Target, a RidA family protein from Mycobacteriales: MSDNTIGSPPKPSGPYSPSVRRGNLVFTAGQCGYRADKTLADGFEAQTELALENLRAALAVSDATLADVVTVNVFLTDPGQFEAMNVIYSEFFGDHQPARTTVTVTLRPGVLFEINAQAVLS

Starting binder, a nanobody, numbered sequentially along the chain: QVQLQESGGGLVQAGGSLRLSCAASGGTISRRSMAWFRQAPGKAREFAAGISWDGSITDYEDSVKGRFTISRDNAKNTMYLQMNSLKPEDTAVYYCAATLFNSSRSLSDARDYFYWGKGTQVTVSS

In silico complex, binder last:
Amino acid sequence: MSDNTIGSPPKPSGPYSPSVRRGNLVFTAGQCGYRADKTLADGFEAQTELALENLRAALAVSDATLADVVTVNVFLTDPGQFEAMNVIYSEFFGDHQPARTTVTVTLRPGVLFEINAQAVLS
Amino acid sequence: QVQLQESGGGLVQAGGSLRLSCAASGGTISRRSMAWFRQAPGKAREFAAGISWDGSITDYEDSVKGRFTISRDNAKNTMYLQMNSLKPEDTAVYYCAATLFNSSRSLSDARDYFYWGKGTQVTVSS
């Protein structure tokens, strides 16, 4: 039986936590478009959406929601994907607009999009 | 986050019909392929029917072809499965599923579906 709510983010592939909470501050690890079985979603749009769902799950580990996010860092491998990213991103964040930095970098093999977030709990 | 809710399941006599609905909330289905999967007791979950984001491509498992019709109404954010000429072998929990945006290698591969409903029971008595 499948639940349409992500119960937890994919297990970390290294020595780090999905998110860390200190007081009312929450910091997530970078989230990529990995499925629970550690395979990548096919293509940029699917990886971006899944990375954002994984971000939501990572925040939930520390009792935060997307509405609590104050800043994000976005990492792209192809700057030509900036507008496609914005479409998916805006559907995810809605009217909430945290501070955002977007840079072009090399990521792990096959990874097209990565995002982390910092949140402040009320 | 997209949430999927099935309805329309129940008990029906062989030869009868049911119409299942899958209503989506928390996001749109309009850029997603969608499908129905089913799982009979003690058996693996199997593909029943799938439909592309614009409805132009459909696919059916051979045992339901000609009896089941998948459709979608993107304006109502809902997918449907019309099941006619039901057989006891159609007894299963039916799950609706949706892909991530633009993420489909085929309509029938369960690995392509990220969002899943909780399922609705269909029981066909002989």

All structures and outcomes here were predicted computationally, and none was tested by experiment.

Trial 1 made two swaps in the binder's CDR1, Thr28Arg and Arg32Tyr. Thr28 had grazed target Glu91, and Arg32 had formed a salt bridge with target Glu49. Predicted affinity diminished versus the running best, the starting design. No reliable pose emerged; losing the positive charge beside Glu49 was a plausible cause, though either swap could have contributed.

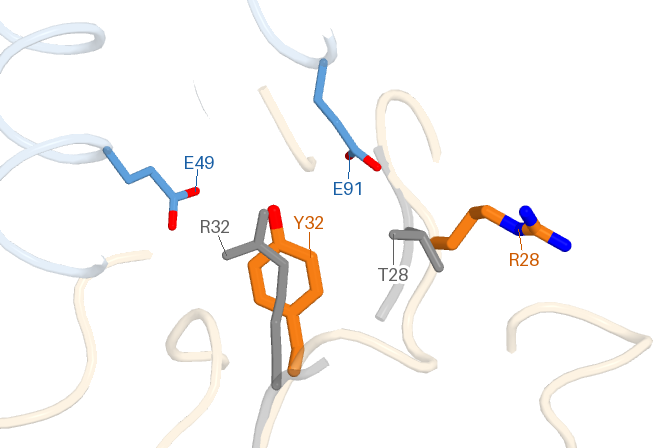
Arg32Tyr and Thr28Arg laid onto the earlier pose near target Glu49 and Glu91, with old side chains gray, new ones orange and target residues blue. Each close-up shows one of several predicted models, with close polar atoms joined by dashes; a bond that most other predictions lack is treated as absent in the text.

Trial 2 tried Leu100Asn in CDR3, where the leucine had rested against Ala46, Glu49 and Leu50 on a target helix. Predicted binding was worse than that of the running best. The variant could not be placed confidently, probably because a polar amide suited this largely hydrophobic patch poorly.

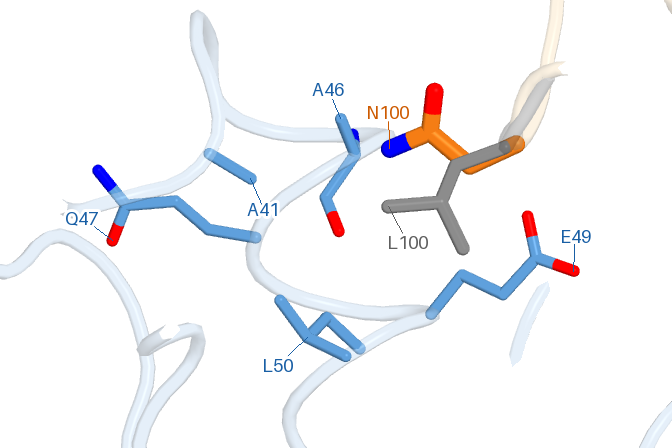
Leu100Asn laid onto the earlier pose beside target Ala46, Glu49 and Leu50.

Trial 3 paired Phe101Tyr with Tyr115Ile in CDR3. Phe101 had contacted target Glu49 and Ile88, with a backbone hydrogen bond to Glu49; Tyr115 had packed against and hydrogen-bonded to target Glu49 and Glu53. The predicted binding verdict was that the pair worsened it. With no dependable pose, the added hydroxyl and the lost ring were both suspects.

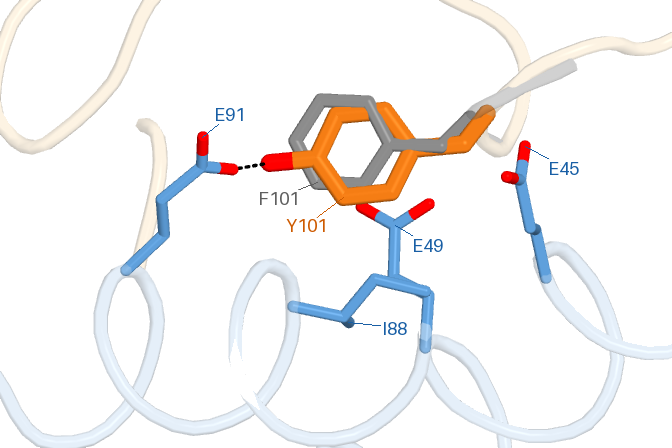
Phe101Tyr with target Glu45, Glu49, Ile88 and Glu91.

Trial 4 made Tyr115Leu alone, replacing the binder's ring against target Glu49 and Glu53. Modelled binding strength seemed lower than for the running best. The pose was uncertain, suggesting that hydrophobicity alone could not substitute for tyrosine here.

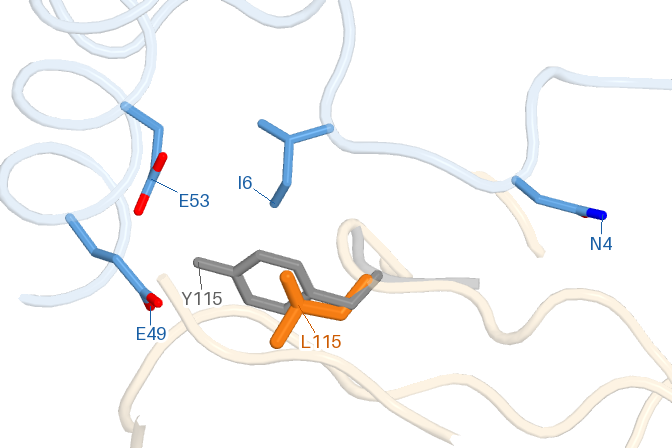
Tyr115Leu near target Glu49 and Glu53.

Trial 5 combined Ser103Trp and Tyr115Asn in CDR3. Ser103 had brushed target Asp42 and Ala46, while Tyr115 had engaged the same two glutamates. Predicted affinity fell below the running best. No convincing complex formed; tryptophan might have crowded the surface, or asparagine might have been too short to replace the ring.

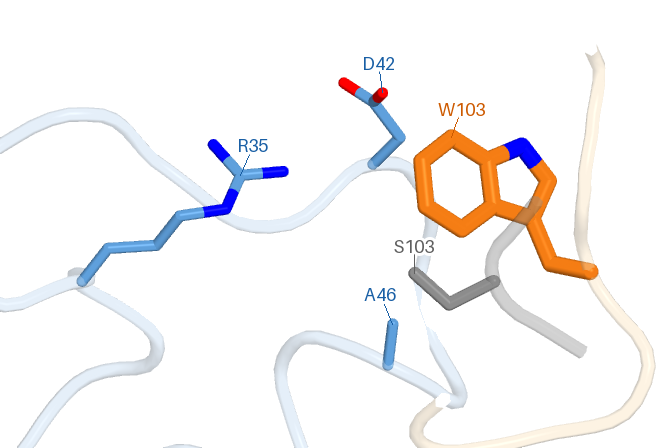
Ser103Trp laid onto the earlier pose near target Arg35, Asp42 and Ala46.

Trial 6 made Ser104Asp and Phe114Ile in CDR3. Ser104 had lacked a stable target contact, whereas Phe114 had lain against target Leu50 and Glu53. Binding was computed to be worse than that of the running best. The pose was again unreliable. Isoleucine might have covered the helix poorly, and extra negative charge might have been unwelcome near an acidic surface.

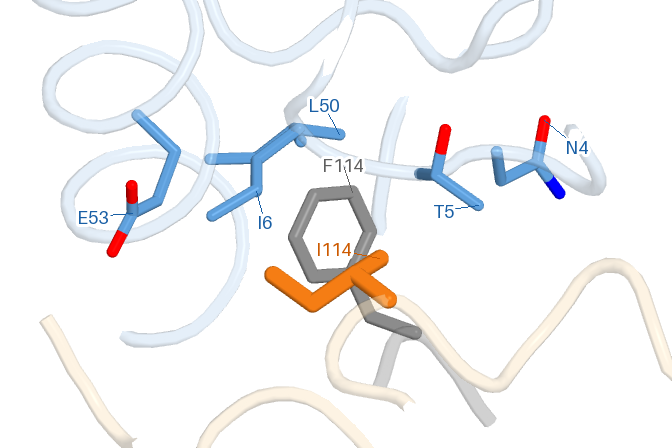
Phe114Ile with target Ile6, Leu50 and Glu53.

Trial 7 tried Arg105Ser and Phe114Arg in CDR3. Arg105 had bridged to target Asp42 while sitting near the like-charged target Arg35, and Phe114 had covered Leu50 and Glu53. The predicted verdict on binding was steady, and the running best stayed unchanged. Ser105 made no lasting contact, but Arg114 formed a salt bridge with Glu53. That bridge and relief from Arg35 repulsion perhaps offset the lost contacts.

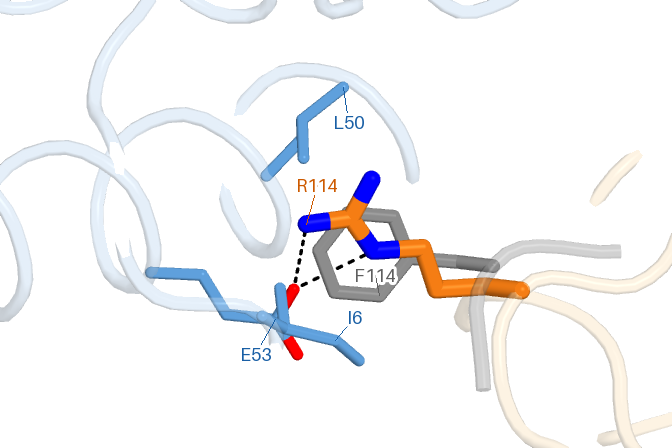
Phe114Arg with target Ile6, Leu50 and Glu53.

Trial 8 exchanged the binder's neighboring rings with Phe114Tyr and Tyr115Phe. Phe114 had touched target Leu50 and Glu53, and Tyr115 had hydrogen-bonded to Glu49 and Glu53. Predicted binding strength seemed higher than for the running best, and both swaps were kept. Tyr114 retained the old contacts and also reached target Ile6, while Phe115 lay against Glu53 without the hydrogen bonds. Together with trial 4, this suggested that the ring at 115 mattered more than its hydroxyl.

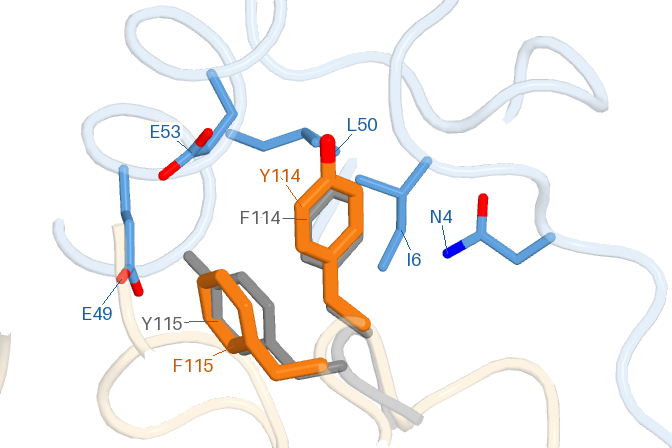
Phe114Tyr and Tyr115Phe with target Ile6, Glu49, Leu50 and Glu53.

Trial 9 made Phe101Asn, Tyr113Gln and Phe115Leu in CDR3. Phe101 had packed against target Glu45, Glu49 and Ile88, its backbone hydrogen-bonding to Ala46 and Glu49. Tyr113 had no regular partner, and Phe115 had touched target Glu53. Predicted affinity diminished sharply versus the running best. No trustworthy pose remained, plausibly because two contacting rings were removed at once.

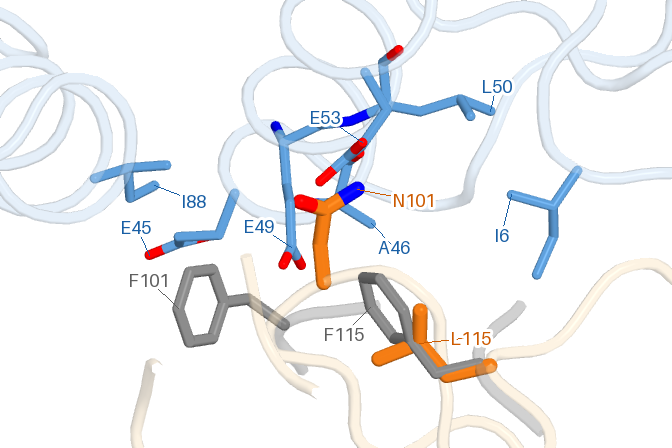
Phe101Asn and Phe115Leu laid onto the earlier pose near target Glu45, Glu49, Glu53 and Ile88.

Trial 10 combined Gly27Ser in CDR1 with Phe101Arg and Asn102Gly in CDR3. Gly27 had skimmed target Glu91, Phe101 had sat against Glu45, Glu49 and Ile88, and Asn102 had lightly touched Asp42 and Glu45. Predicted binding was better than that of the running best, so all three swaps were carried forward. Arg101 preserved the packing and backbone bonds and added a salt bridge to Glu91, to which Ser27 also hydrogen-bonded. Gly102 only grazed Glu45, which gained a salt bridge from binder Arg31. Arginine's long stem and charged tip seemed suited to this acid-rimmed site, though no swap was isolated.

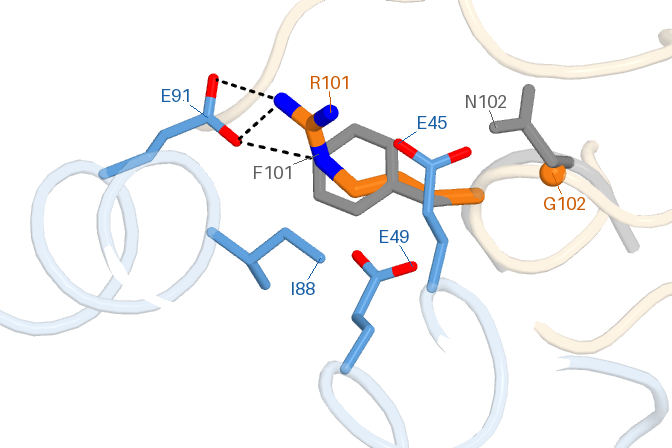
Phe101Arg and Asn102Gly with target Glu45, Glu49, Ile88 and Glu91.

Trial 11 tried Ser27Lys and Tyr114Arg. Binder Ser27 had hydrogen-bonded to target Glu91, and Tyr114 had rested on target Leu50 and Glu53. The computed verdict was that binding worsened greatly. Lys27 bridged to Glu49 and lay against Glu91, which gained a bridge from binder Arg32. Arg114 only brushed target Asp3, Leu50 and Glu53, and binder Arg105 stopped packing on Asp42. The new charge pairs apparently could not repay the lost packing; unlike in trial 7, Arg114 made no salt bridge.

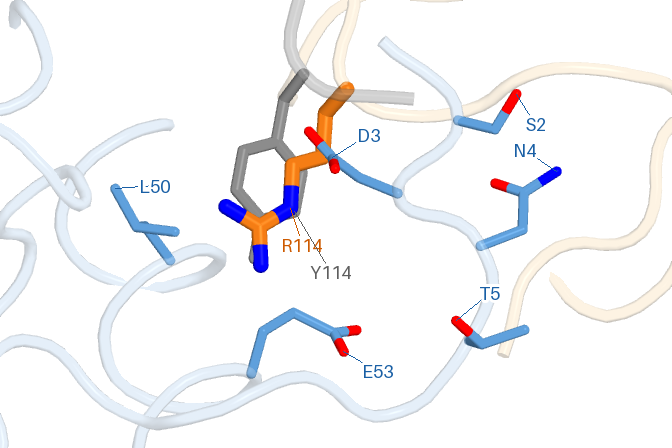
Tyr114Arg with target Asp3, Leu50 and Glu53.

Trial 12 paired Arg32Thr in CDR1 with Arg111Ile in CDR3. Arg32 had bridged to target Glu49, while Arg111 had no persistent target contact. Predicted binding strength seemed far lower than for the running best. No pose was credible, and as in trial 1, suspicion fell on the lost Glu49 bridge, although two positive charges had gone.

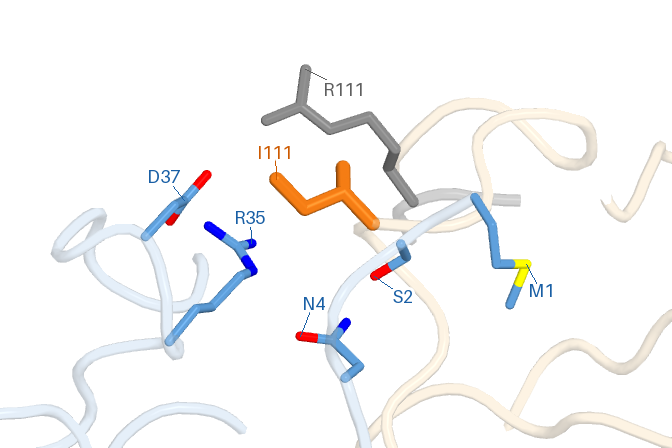
Arg111Ile near target Met1, Ser2, Asn4, Arg35 and Asp37.

Trial 13 made Arg32Lys alone, at the binder's salt bridge to target Glu49. Predicted affinity improved over the running best, and the swap was kept. Lys32 maintained the bridge, while binder Arg105 lost its packing on target Asp42. Preserving the charge probably made the swap tolerable, but the contacts did not explain the gain.

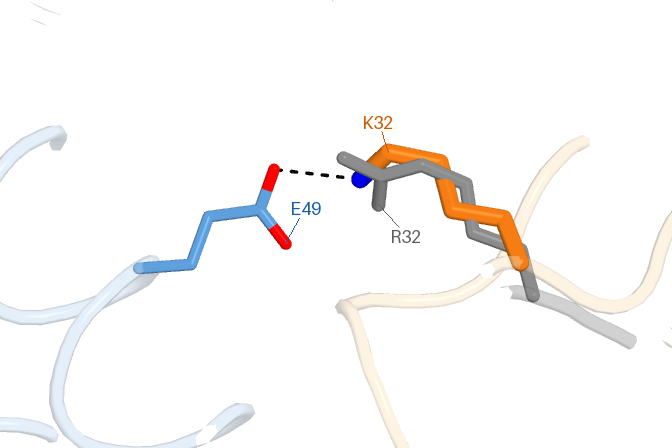
Arg32Lys with target Glu49.

Trial 14 made Leu100Met and Tyr114Leu. Binder Leu100 had touched target Ala46, Glu49 and Leu50, and Tyr114 had touched Ile6, Leu50 and Glu53. Modelled binding was much worse than that of the running best. The pose shifted: Met100 traded Glu49 for target Ala41, and Leu114 lost Ile6. Binder Asp112 gained a bridge to target Arg35, but binder Thr28 lost its backbone bond to Glu91 and Arg101 its packing on Glu45. Side-chain shape, beyond hydrophobicity, probably helped seat the binder.

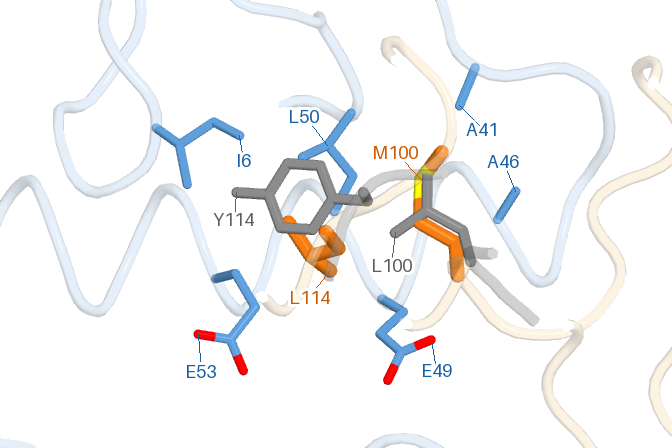
Leu100Met and Tyr114Leu with target Ile6, Ala41, Ala46, Glu49, Leu50 and Glu53.

Trial 15 combined Gly102Ser and Arg105Ser in CDR3. Gly102 had grazed target Glu45, and Arg105 had bridged to target Asp42, near Arg35. The predicted verdict was a large worsening of binding. The variant found no secure pose. Arg105Ser had been tolerated alongside Phe114Arg in trial 7, so either its cost went uncompensated here or the loop needed glycine's flexibility.

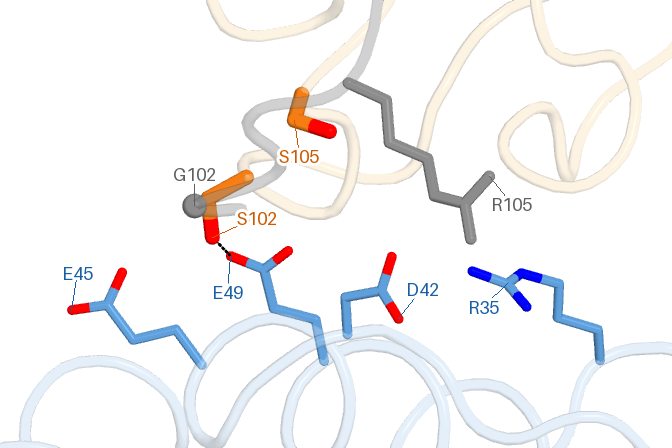
Arg105Ser and Gly102Ser with target Arg35, Asp42, Glu45 and Glu49.

Trial 16 tried Trp53Ile and Ser56Gly in CDR2, where neither residue had consistently touched the target. Predicted binding strength seemed higher than for the running best, and both swaps were kept. The new residues also stayed clear of the target, but binder Arg101 gained a salt bridge to target Glu45. Any benefit was presumably indirect.

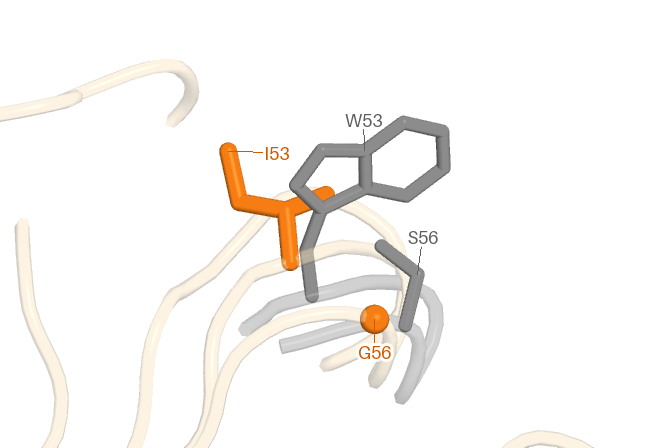
Trp53Ile and Ser56Gly, with no target residue close enough to be drawn.

The overall best came from trial 16 and carried Gly27Ser, Arg32Lys, Trp53Ile, Ser56Gly, Phe101Arg, Asn102Gly, Phe114Tyr and Tyr115Phe. It was predicted to bind far better than the starting design, with a confidently modelled interface.

Its sequence: QVQLQESGGGLVQAGGSLRLSCAASGSTISRKSMAWFRQAPGKAREFAAGISIDGGITDYEDSVKGRFTISRDNAKNTMYLQMNSLKPEDTAVYYCAATLRGSSRSLSDARDYYFWGKGTQVTVSS

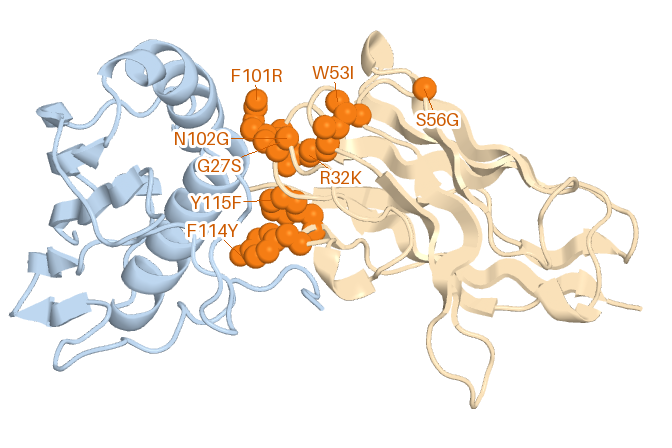
The whole final complex, with the target pale blue, the binder pale orange and side chains that differ from the start as orange spheres.

The predictions favored a binder that met this target's acidic helical surface with well-placed positive charges: lysine at binder position 32 for target Glu49, Arg31 for Glu45, and Arg101 for both Glu45 and Glu91, with its stem against Ile88. Binder Ser27 and the Thr28 backbone added hydrogen bonds to Glu91, and Arg105 paired with Asp42 on a target loop. For packing, they favored leucine at binder position 100 against target Ala46 and Leu50, and aromatic rings at 114 and 115 over Leu50, Glu49 and Glu53.

The predictions argued against a polar amide at 100 and leucine at 115, each tried alone. With less certainty, because the swaps came in combinations, they disfavored a neutral residue at 32, asparagine at 101, aliphatic side chains at 114, and adding charge at the expense of packing.